Target: arsenate reductase from Campylobacterales.

Target sequence: MKVYGIKNCDSVRKAVRFLRDRNIDFEMVDFKVNPVGCDTIERWLRQIPVEALFNSRGTSYRRLGLKKLDLDDDQKREWLCRENMLIKRPVIECDDGDIVVGYDEELYKDLFNGQCDT

Starting nanobody, numbered sequentially along the chain: QVQLQESGGGLVQAGGSLRLSCAASGRTSSISAMGWFRQAPGKEREFVTAIYLISGITNYADSVKGRFTISRDNAKNTAYLQMNSLKPEDTAVYYCAGGRGNAVEFPPGYKYWGQGTQVTVSS

The two are predicted to dock like this:
Amino acid sequence: MKVYGIKNCDSVRKAVRFLRDRNIDFEMVDFKVNPVGCDTIERWLRQIPVEALFNSRGTSYRRLGLKKLDLDDDQKREWLCRENMLIKRPVIECDDGDIVVGYDEELYKDLFNGQCDT
Amino acid sequence: QVQLQESGGGLVQAGGSLRLSCAASGRTSSISAMGWFRQAPGKEREFVTAIYLISGITNYADSVKGRFTISRDNAKNTAYLQMNSLKPEDTAVYYCAGGRGNAVEFPPGYKYWGQGTQVTVSS
């Protein structure tokens, strides 16, 4: 199991706490230290729509002025590859390649009941 | 490694009701959600509803909200779709899907699919 995100992000901290409290093993992948490439982004987007992965509420979105560009799905896909700080956090990838995006404590009890950590 | 089998389709008059069932077998621990999709002739497969198997959290397409209810029986590994106040535009092949992750409205997020059951709503 891999947890992708930024160590200081609130949702990532909550997700990591959830996993640790249940003794679920994972590798933390910090985007600032170990960025992901287009191959990884495209693998994820085979399972989820781009809107589920693209963060339009963060400082990177505002700093880059992306709102006024009115990006379509293909453009959002390209931006995610170039600017990993635009990825919604966390992205949790199971060993079999299935992914979960974001943190929701109630839903995590459903999603992390033993299948993802094998 | 999960097999899904739909049942309960058929012909019904507008305003009527049907109940669909989807029985899961095999490695059912490998799915966290079950969903229903439908496809009318010449149209794309569209999301109808989904349920998370442990929490019971549900999602509904706007077009069916208030008319359709998803439920499940964990002991039987079965999801149910109660369809009330049926309309001719509900006519489609209904597919059960099983998957993992939280993109439950997105067909590629589901690994396992049933063969479909026909629902026909006559005016």
């Amino acid at each position: 199991m891999k947890v992708y995100g930024i160590k200081n992000c609130d949702s990532v901290r909550k997700a990591v706490r959830f996993l640790r409290d249940r003794n679920i093993d994972f590798e933390m992948v910090d985007f600032k230290v170990n960025p992901v490439g287009c191959d990884t982004i495209e693998r994820w987007l085979r399972q989820i729509p781009v809107e589920a992965l693209f963060n339009s509420r963060g400082t990177s979105y505002r700093r880059l002025g992306l709102k006024k560009l009115d990006l379509d799905d293909d453009q959002k896909r390209e931006w995610l590859c170039r600017e990993n700080m635009l990825i919604k956090r966390p992205v949790i990838e199971c060993d079999d390649g299935d992914i979960v995006v974001g943190y929701d404590e109630e839903l995590y009890k459903d999603l992390f009941n033993g299948q993802c950590d094998t | 490694q999960v097999q899904l089998q739909e049942s309960g389709g058929g012909l019904v008059q507008a305003g009527g009701s049907l109940r669909l069932s989807c029985a899961a077998s095999g490695r059912t621990s490998s799915i966290s959600a079950m969903g229903w999709f439908r496809q009318a002739p010449g149209k794309e497969r569209e999301f109808v509803t989904a349920i998370y198997l442990i929490s019971g959290i549900t999602n509904y397409a706007d077009s069916v909200k208030g008319r359709f209810t998803i439920s499940r029986d964990n002991a039987k590994n079965t999801a149910y779709l109660q369809m009330n106040s049926l309309k001719p535009e509900d006519t489609a092949v209904y597919y059960c899907a099983g998957g993992r992750g939280n993109a439950v409205e997105f067909p590629p997020g589901y690994k396992y699919w049933g063969q479909g059951t026909q629902v026909t709503v006559s005016s």

The structures and binding effects below, however plausible, are computed predictions rather than measurements.

## Variant 1: Y52F/S55F

Set against the starting design, the first incumbent, Y52F/S55F was a far weaker predicted binder. In CDR2, Tyr52 had rested against target Leu107 and Asp110, and Ser55 had hydrogen-bonded to Asp110 through both side chain and backbone. The variant could not be placed reliably on the target. Both mutations removed a hydroxyl near that carboxylate, a plausible cost.

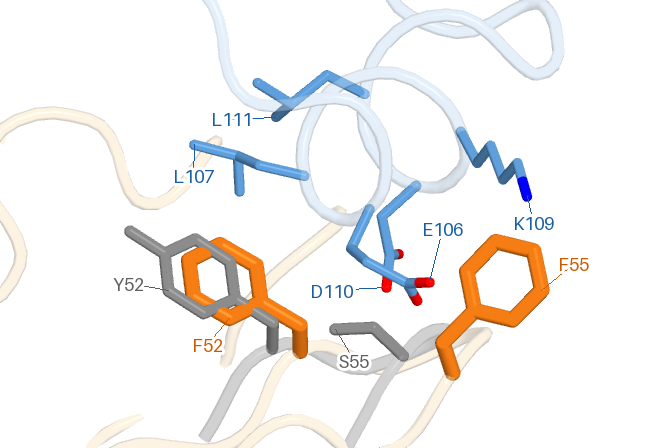
Y52F/S55F near target Leu107 and Asp110, with old side chains gray, new ones orange and target residues blue. Dashes in these pictures mark polar contacts in a single prediction; the text counts only contacts that most of the models share.

## Variant 2: S29F/P108A

I'd call S29F/P108A a loser for predicted binding, by a wide margin. Phe29 in CDR1 kept the serine's backbone hydrogen bond to target Gln115, and Ala108 in CDR3 settled against target Gln47. However, binder Asn102 traded its contacts with target Val100 and Val101 for a bond to the Ile99 backbone, and binder Ala103 left target Ile48. This CDR3 rearrangement may explain the loss.

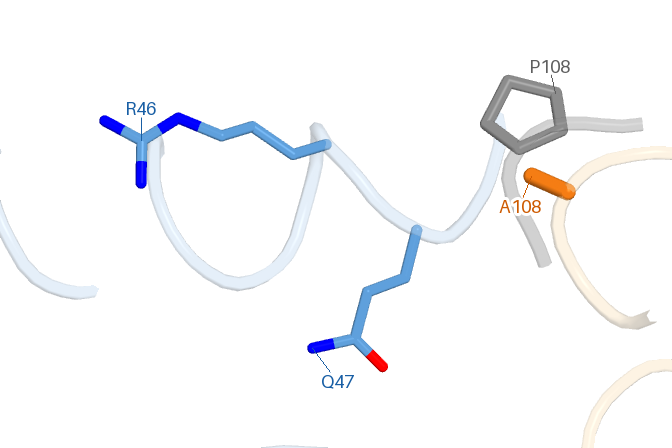
P108A beside target Arg46 and Gln47.

## Variant 3: R100I/K111L

R100I/K111L was flagged as probably much looser than the incumbent. In CDR3, Arg100 had lain against target Asp98, Gln115 and Cys116, while Lys111 had formed a salt bridge with Asp98. No dependable binding mode emerged, perhaps because aliphatic side chains replaced both positive charges facing an acidic patch.

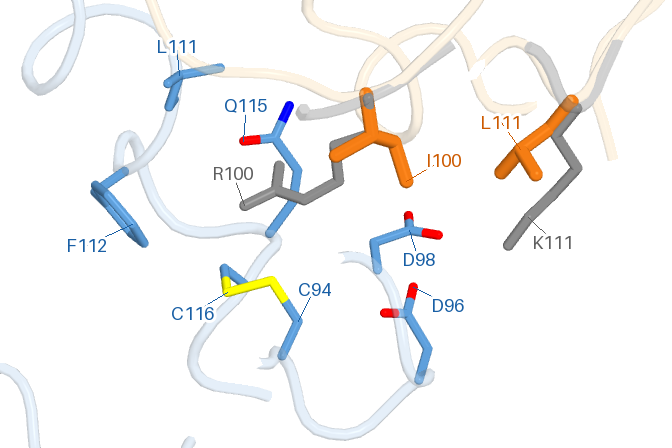
R100I/K111L laid onto the earlier design's pose, near target Asp96, Asp98 and Gln115.

## Variant 4: S32N/A103P

For S32N/A103P, the computed result was a large loss in binding. Ser32 in CDR1 had contacted target Leu111, and Ala103 in CDR3 had contacted target Ile48. The variant's placement was uncertain. Asparagine may have crowded the leucine, or proline may have distorted the loop.

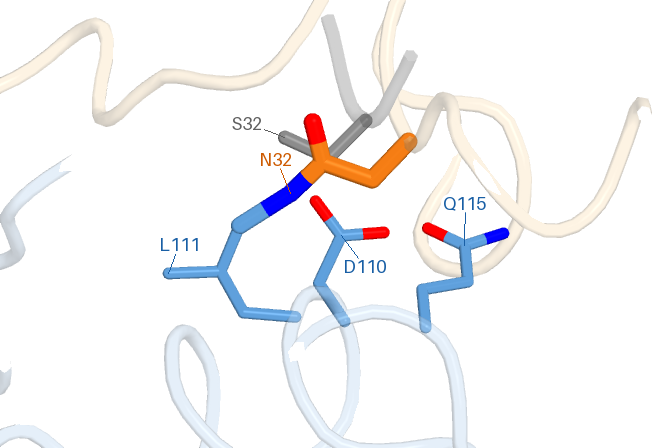
S32N near target Asp110, Leu111 and Gln115.

## Variant 5: S55K

The S55K variant was predicted to bind much more weakly than the incumbent. Lys55 kept the backbone hydrogen bond to target Asp110, but lost the one made by the serine hydroxyl and brought a positive charge close to target Lys109. Binder Asn102 also lost its bond to target Val101. Together with Variant 1, this suggested that position 55 suits a small, neutral hydrogen-bond donor.

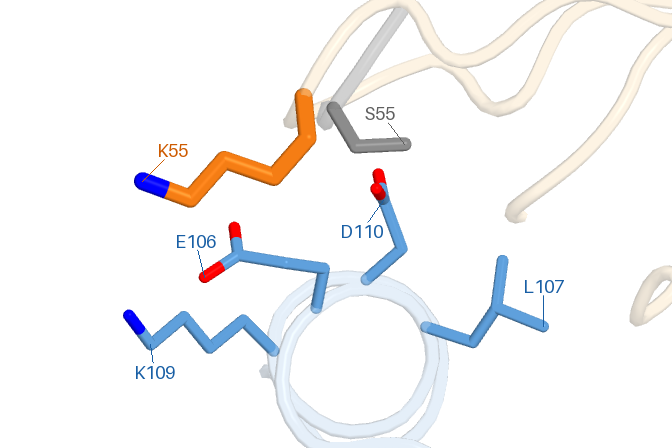
S55K beside target Lys109 and Asp110.

## Variant 6: G99R/N102Q

I'd call G99R/N102Q a winner for predicted binding, and it became the incumbent. In CDR3, Arg99 grazed target Gln47, where glycine had made no lasting contact. Gln102 kept the hydrogen bond to the target Val101 backbone and rested on Leu111 instead of Val100. The longer amide may have reached more hydrophobic surface while preserving that bond, though neither mutation was tested alone.

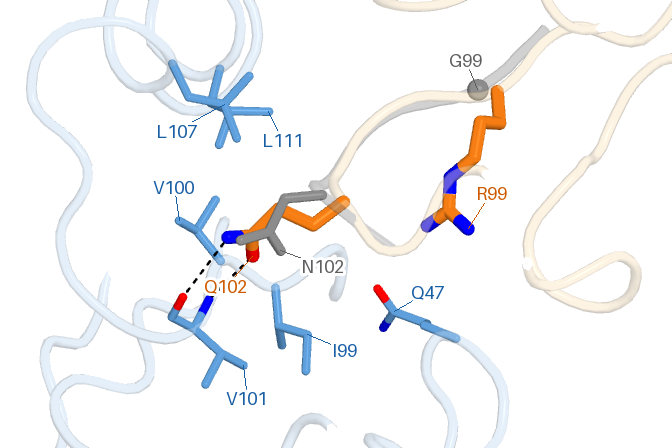
G99R/N102Q near target Gln47, Val101 and Leu111.

## Variant 7: R100Y/P108G

R100Y/P108G was flagged as probably tighter than the incumbent, and both mutations were carried forward. Binder Arg100 had by then formed salt bridges with target Asp96 and Asp98. Tyr100 gave those up, but lay against target Cys94, Asp98, Leu111, Gln115 and Cys116 and hydrogen-bonded to the Leu111 backbone. Binder Gln102 shifted onto target Val101 and Leu107, while Gly108 remained peripheral. An aromatic ring with a polar tip plausibly suited this mixed surface, although the glycine may also have contributed.

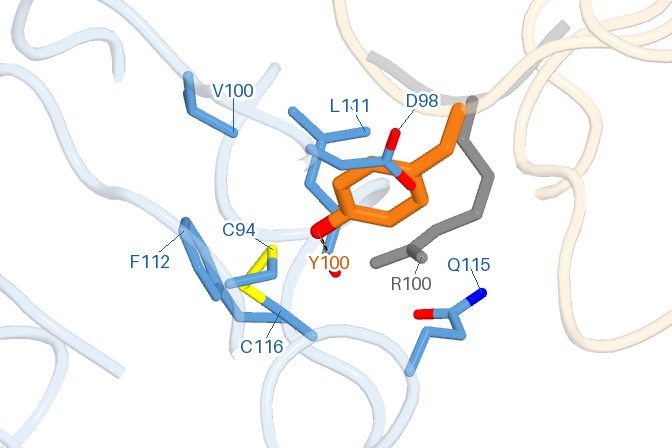
R100Y among target Cys94, Asp98, Leu111, Gln115 and Cys116.

## Variant 8: Q102V/G108N

Modelled binding of Q102V/G108N showed a loss relative to the incumbent. Binder Gln102 had fitted against target Val100, Val101 and Leu107 and bonded to the Val101 backbone. Valine, shorter and lacking an amide, lost that bond and only brushed the surface. This seemed the likelier cause, since binder position 108 made little contact as either glycine or asparagine.

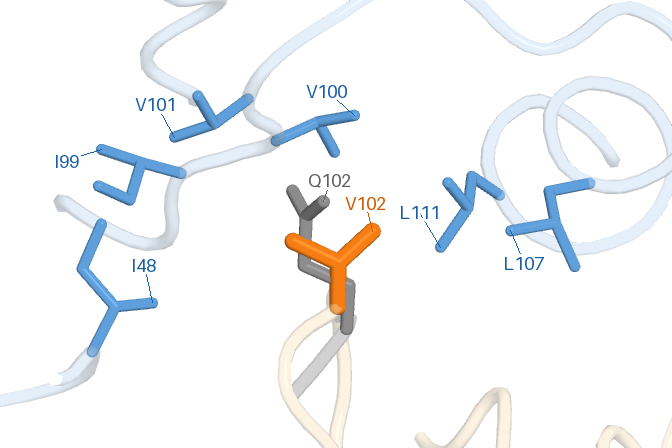
Q102V near target Val100, Val101 and Leu107.

## Variant 9: I31L/F106R

Against the incumbent, I31L/F106R was a far weaker binder in the prediction. Ile31 in CDR1 had only skimmed target Gln115, whereas Phe106 in CDR3 had covered target Gln47, Ile48 and Pro49. No convincing complex was obtained. Putting a charge on that largely nonpolar patch was the more obvious suspect, though it was not isolated.

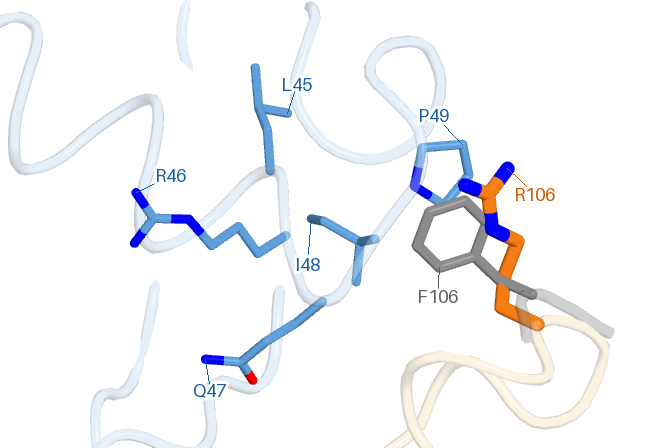
F106R beside target Gln47, Ile48 and Pro49.

## Variant 10: G109Y/K111R

I'd call G109Y/K111R a heavy loser for expected binding. In CDR3, Tyr109 spread across target Arg46 through Pro49 and bonded to the Ile48 backbone, where glycine had made only glancing contact. But binder Phe106 lost its hold on target Gln47 and Ile48, and Arg111 failed to keep the lysine's salt bridges to target Asp96 and Asp98. The new contacts apparently did not make up for those lost.

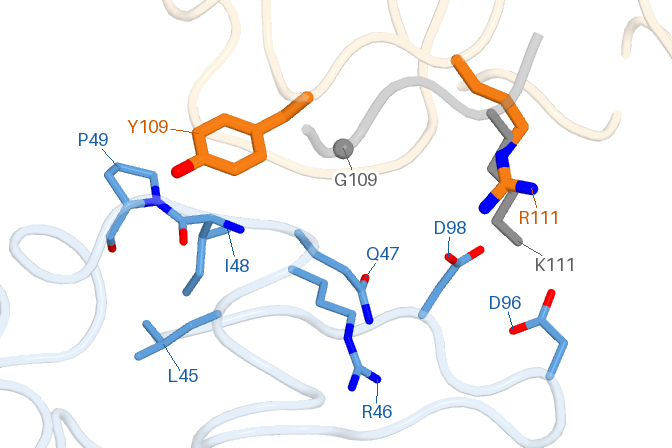
G109Y/K111R near target Arg46 through Pro49, Asp96 and Asp98.

## Variant 11: S29F

S29F was flagged as probably indistinguishable from the incumbent in binding, and was not kept. Phe29 lay against target Gly114 and Gln115, where serine had only brushed Gln115, but the added contact brought no evident benefit. This hinted that P108A, or the pairing, had caused the loss in Variant 2, although the background had since changed.

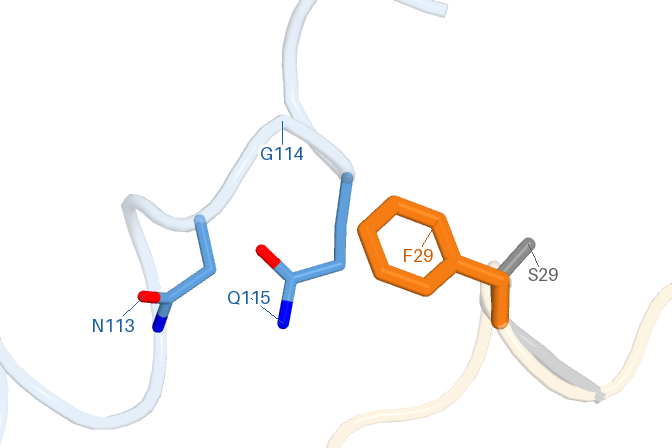
S29F beside target Asn113, Gly114 and Gln115.

## Variant 12: Y100D

For Y100D, the predicted result was a large loss in binding. Binder Tyr100 had filled the space among target Cys94, Leu111 and Cys116 and bonded to the Leu111 backbone. With aspartate, no reliable placement was found. The short side chain probably left that space empty while bringing a negative charge toward target Asp96 and Asp98.

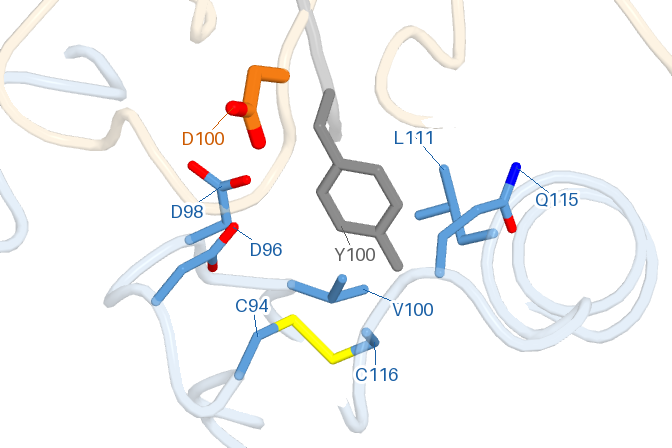
Y100D laid onto the earlier design's pose, near target Cys94, Asp96, Asp98 and Leu111.

## Variant 13: S30K

The S30K variant was a stronger predicted binder than the incumbent and replaced it. Ser30 in CDR1 had made no persistent contact. Lys30 formed salt bridges with target Asp96 and Asp98 and lay along Gln115 and Cys116, while binder Tyr100 added contact with target Val100. The lysine seemed to restore the charge pairing given up with Arg100, without sacrificing the ring.

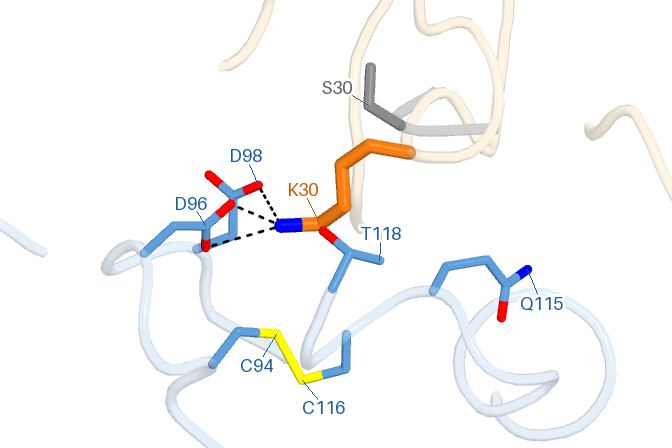
S30K near target Asp96, Asp98, Gln115 and Cys116.

## Variant 14: Y52L/G101N

I'd call Y52L/G101N a loser for modelled binding, and a large one. Binder Leu52 still touched target Asp110 but lost the tyrosine's contact with Leu107. In CDR3, Asn101 added hydrogen bonds to target Gln47 and the Ile99 backbone, while binder Lys30 slipped off target Cys116. Losing the ring or the glycine's flexibility may have outweighed the new bonds, but the contacts did not settle which.

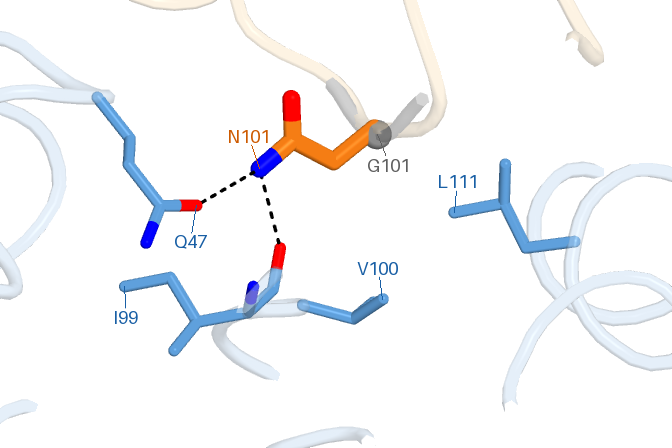
G101N near target Gln47 and Ile99.

## Variant 15: R27F/F106H

R27F/F106H was flagged as probably looser than the incumbent. Position 27 in CDR1 made no lasting contact before or after. Binder His106 stayed on target Ile48 and Pro49 but lost Gln47, and binder Lys30 left target Gln115 and Cys116. A smaller, more polar ring may have been a partial substitute for phenylalanine, consistent with a milder loss than in Variant 9.

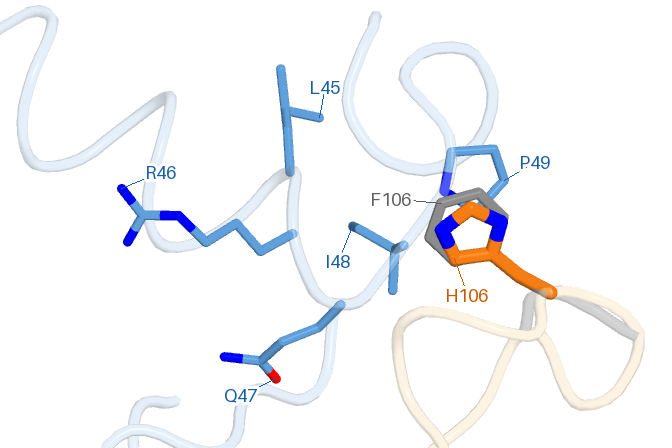
F106H beside target Gln47, Ile48 and Pro49.

## Variant 16: K30R/Y100R

Computed binding of K30R/Y100R showed a large loss relative to the incumbent. Binder Arg100 regained its salt bridges to target Asp96 and Asp98 but lacked the tyrosine's backbone bond and much of its packing. Binder Arg30 only grazed target Asp96, and binder Lys111 lost its bridge to that residue. The positive side chains may have been competing for the same carboxylates.

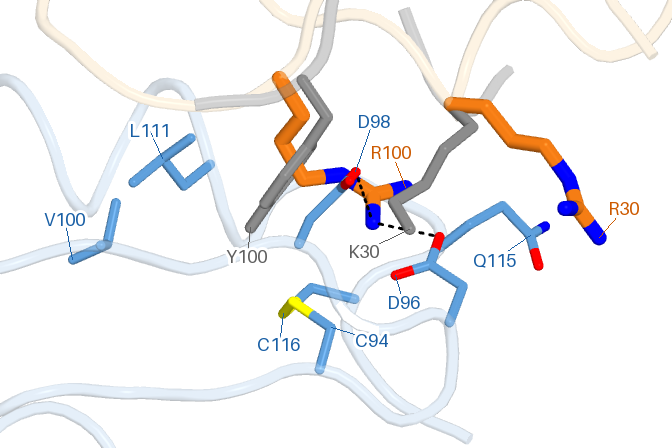
K30R/Y100R near target Asp96, Asp98, Leu111 and Cys116.

## What the predictions favored

The best design was Variant 13, carrying S30K/G99R/R100Y/N102Q/P108G. It was predicted to bind far better than the start, with a confidently modelled interface.

Final sequence: QVQLQESGGGLVQAGGSLRLSCAASGRTSKISAMGWFRQAPGKEREFVTAIYLISGITNYADSVKGRFTISRDNAKNTAYLQMNSLKPEDTAVYYCAGRYGQAVEFPGGYKYWGQGTQVTVSS

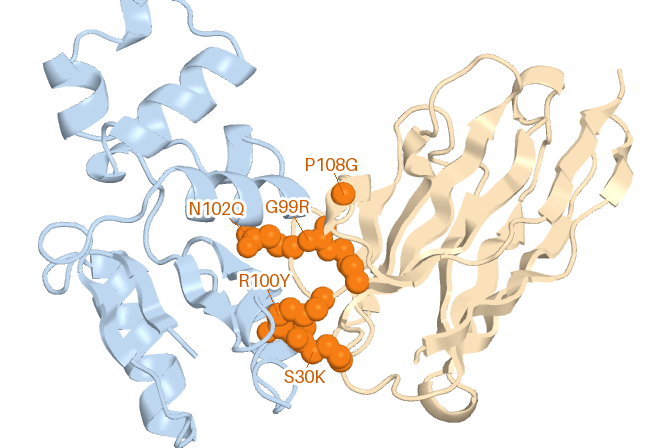
The final complex, with the target pale blue, the binder pale orange and side chains that differ from the start as orange spheres.

At the target's acidic Asp96 and Asp98, the predictions favored lysines at binder positions 30 and 111, with tyrosine at 100 filling the neighboring surface and bonding to the target Leu111 backbone. Binder position 102 suited an amide that could reach the target Val101 backbone, and Arg99 ended up bonded to the target Gln47 backbone. Around target Ile48 and Pro49, the preferred arrangement was a hydrophobic ring at binder position 106 and a small alanine at 103. In CDR2, it was Tyr52 against target Leu107, with the Ile54 backbone and Ser55 bonding to target Asp110. Many of these preferences were inferred from paired mutations and remained tentative.

The clearest things to avoid were an acid at binder position 100 and a lysine at 55, each near a like charge on the target. Variants that swapped the bridging lysines for arginine, replaced Phe106 with a polar residue or added new contacts at the expense of established ones were also predicted to bind more weakly.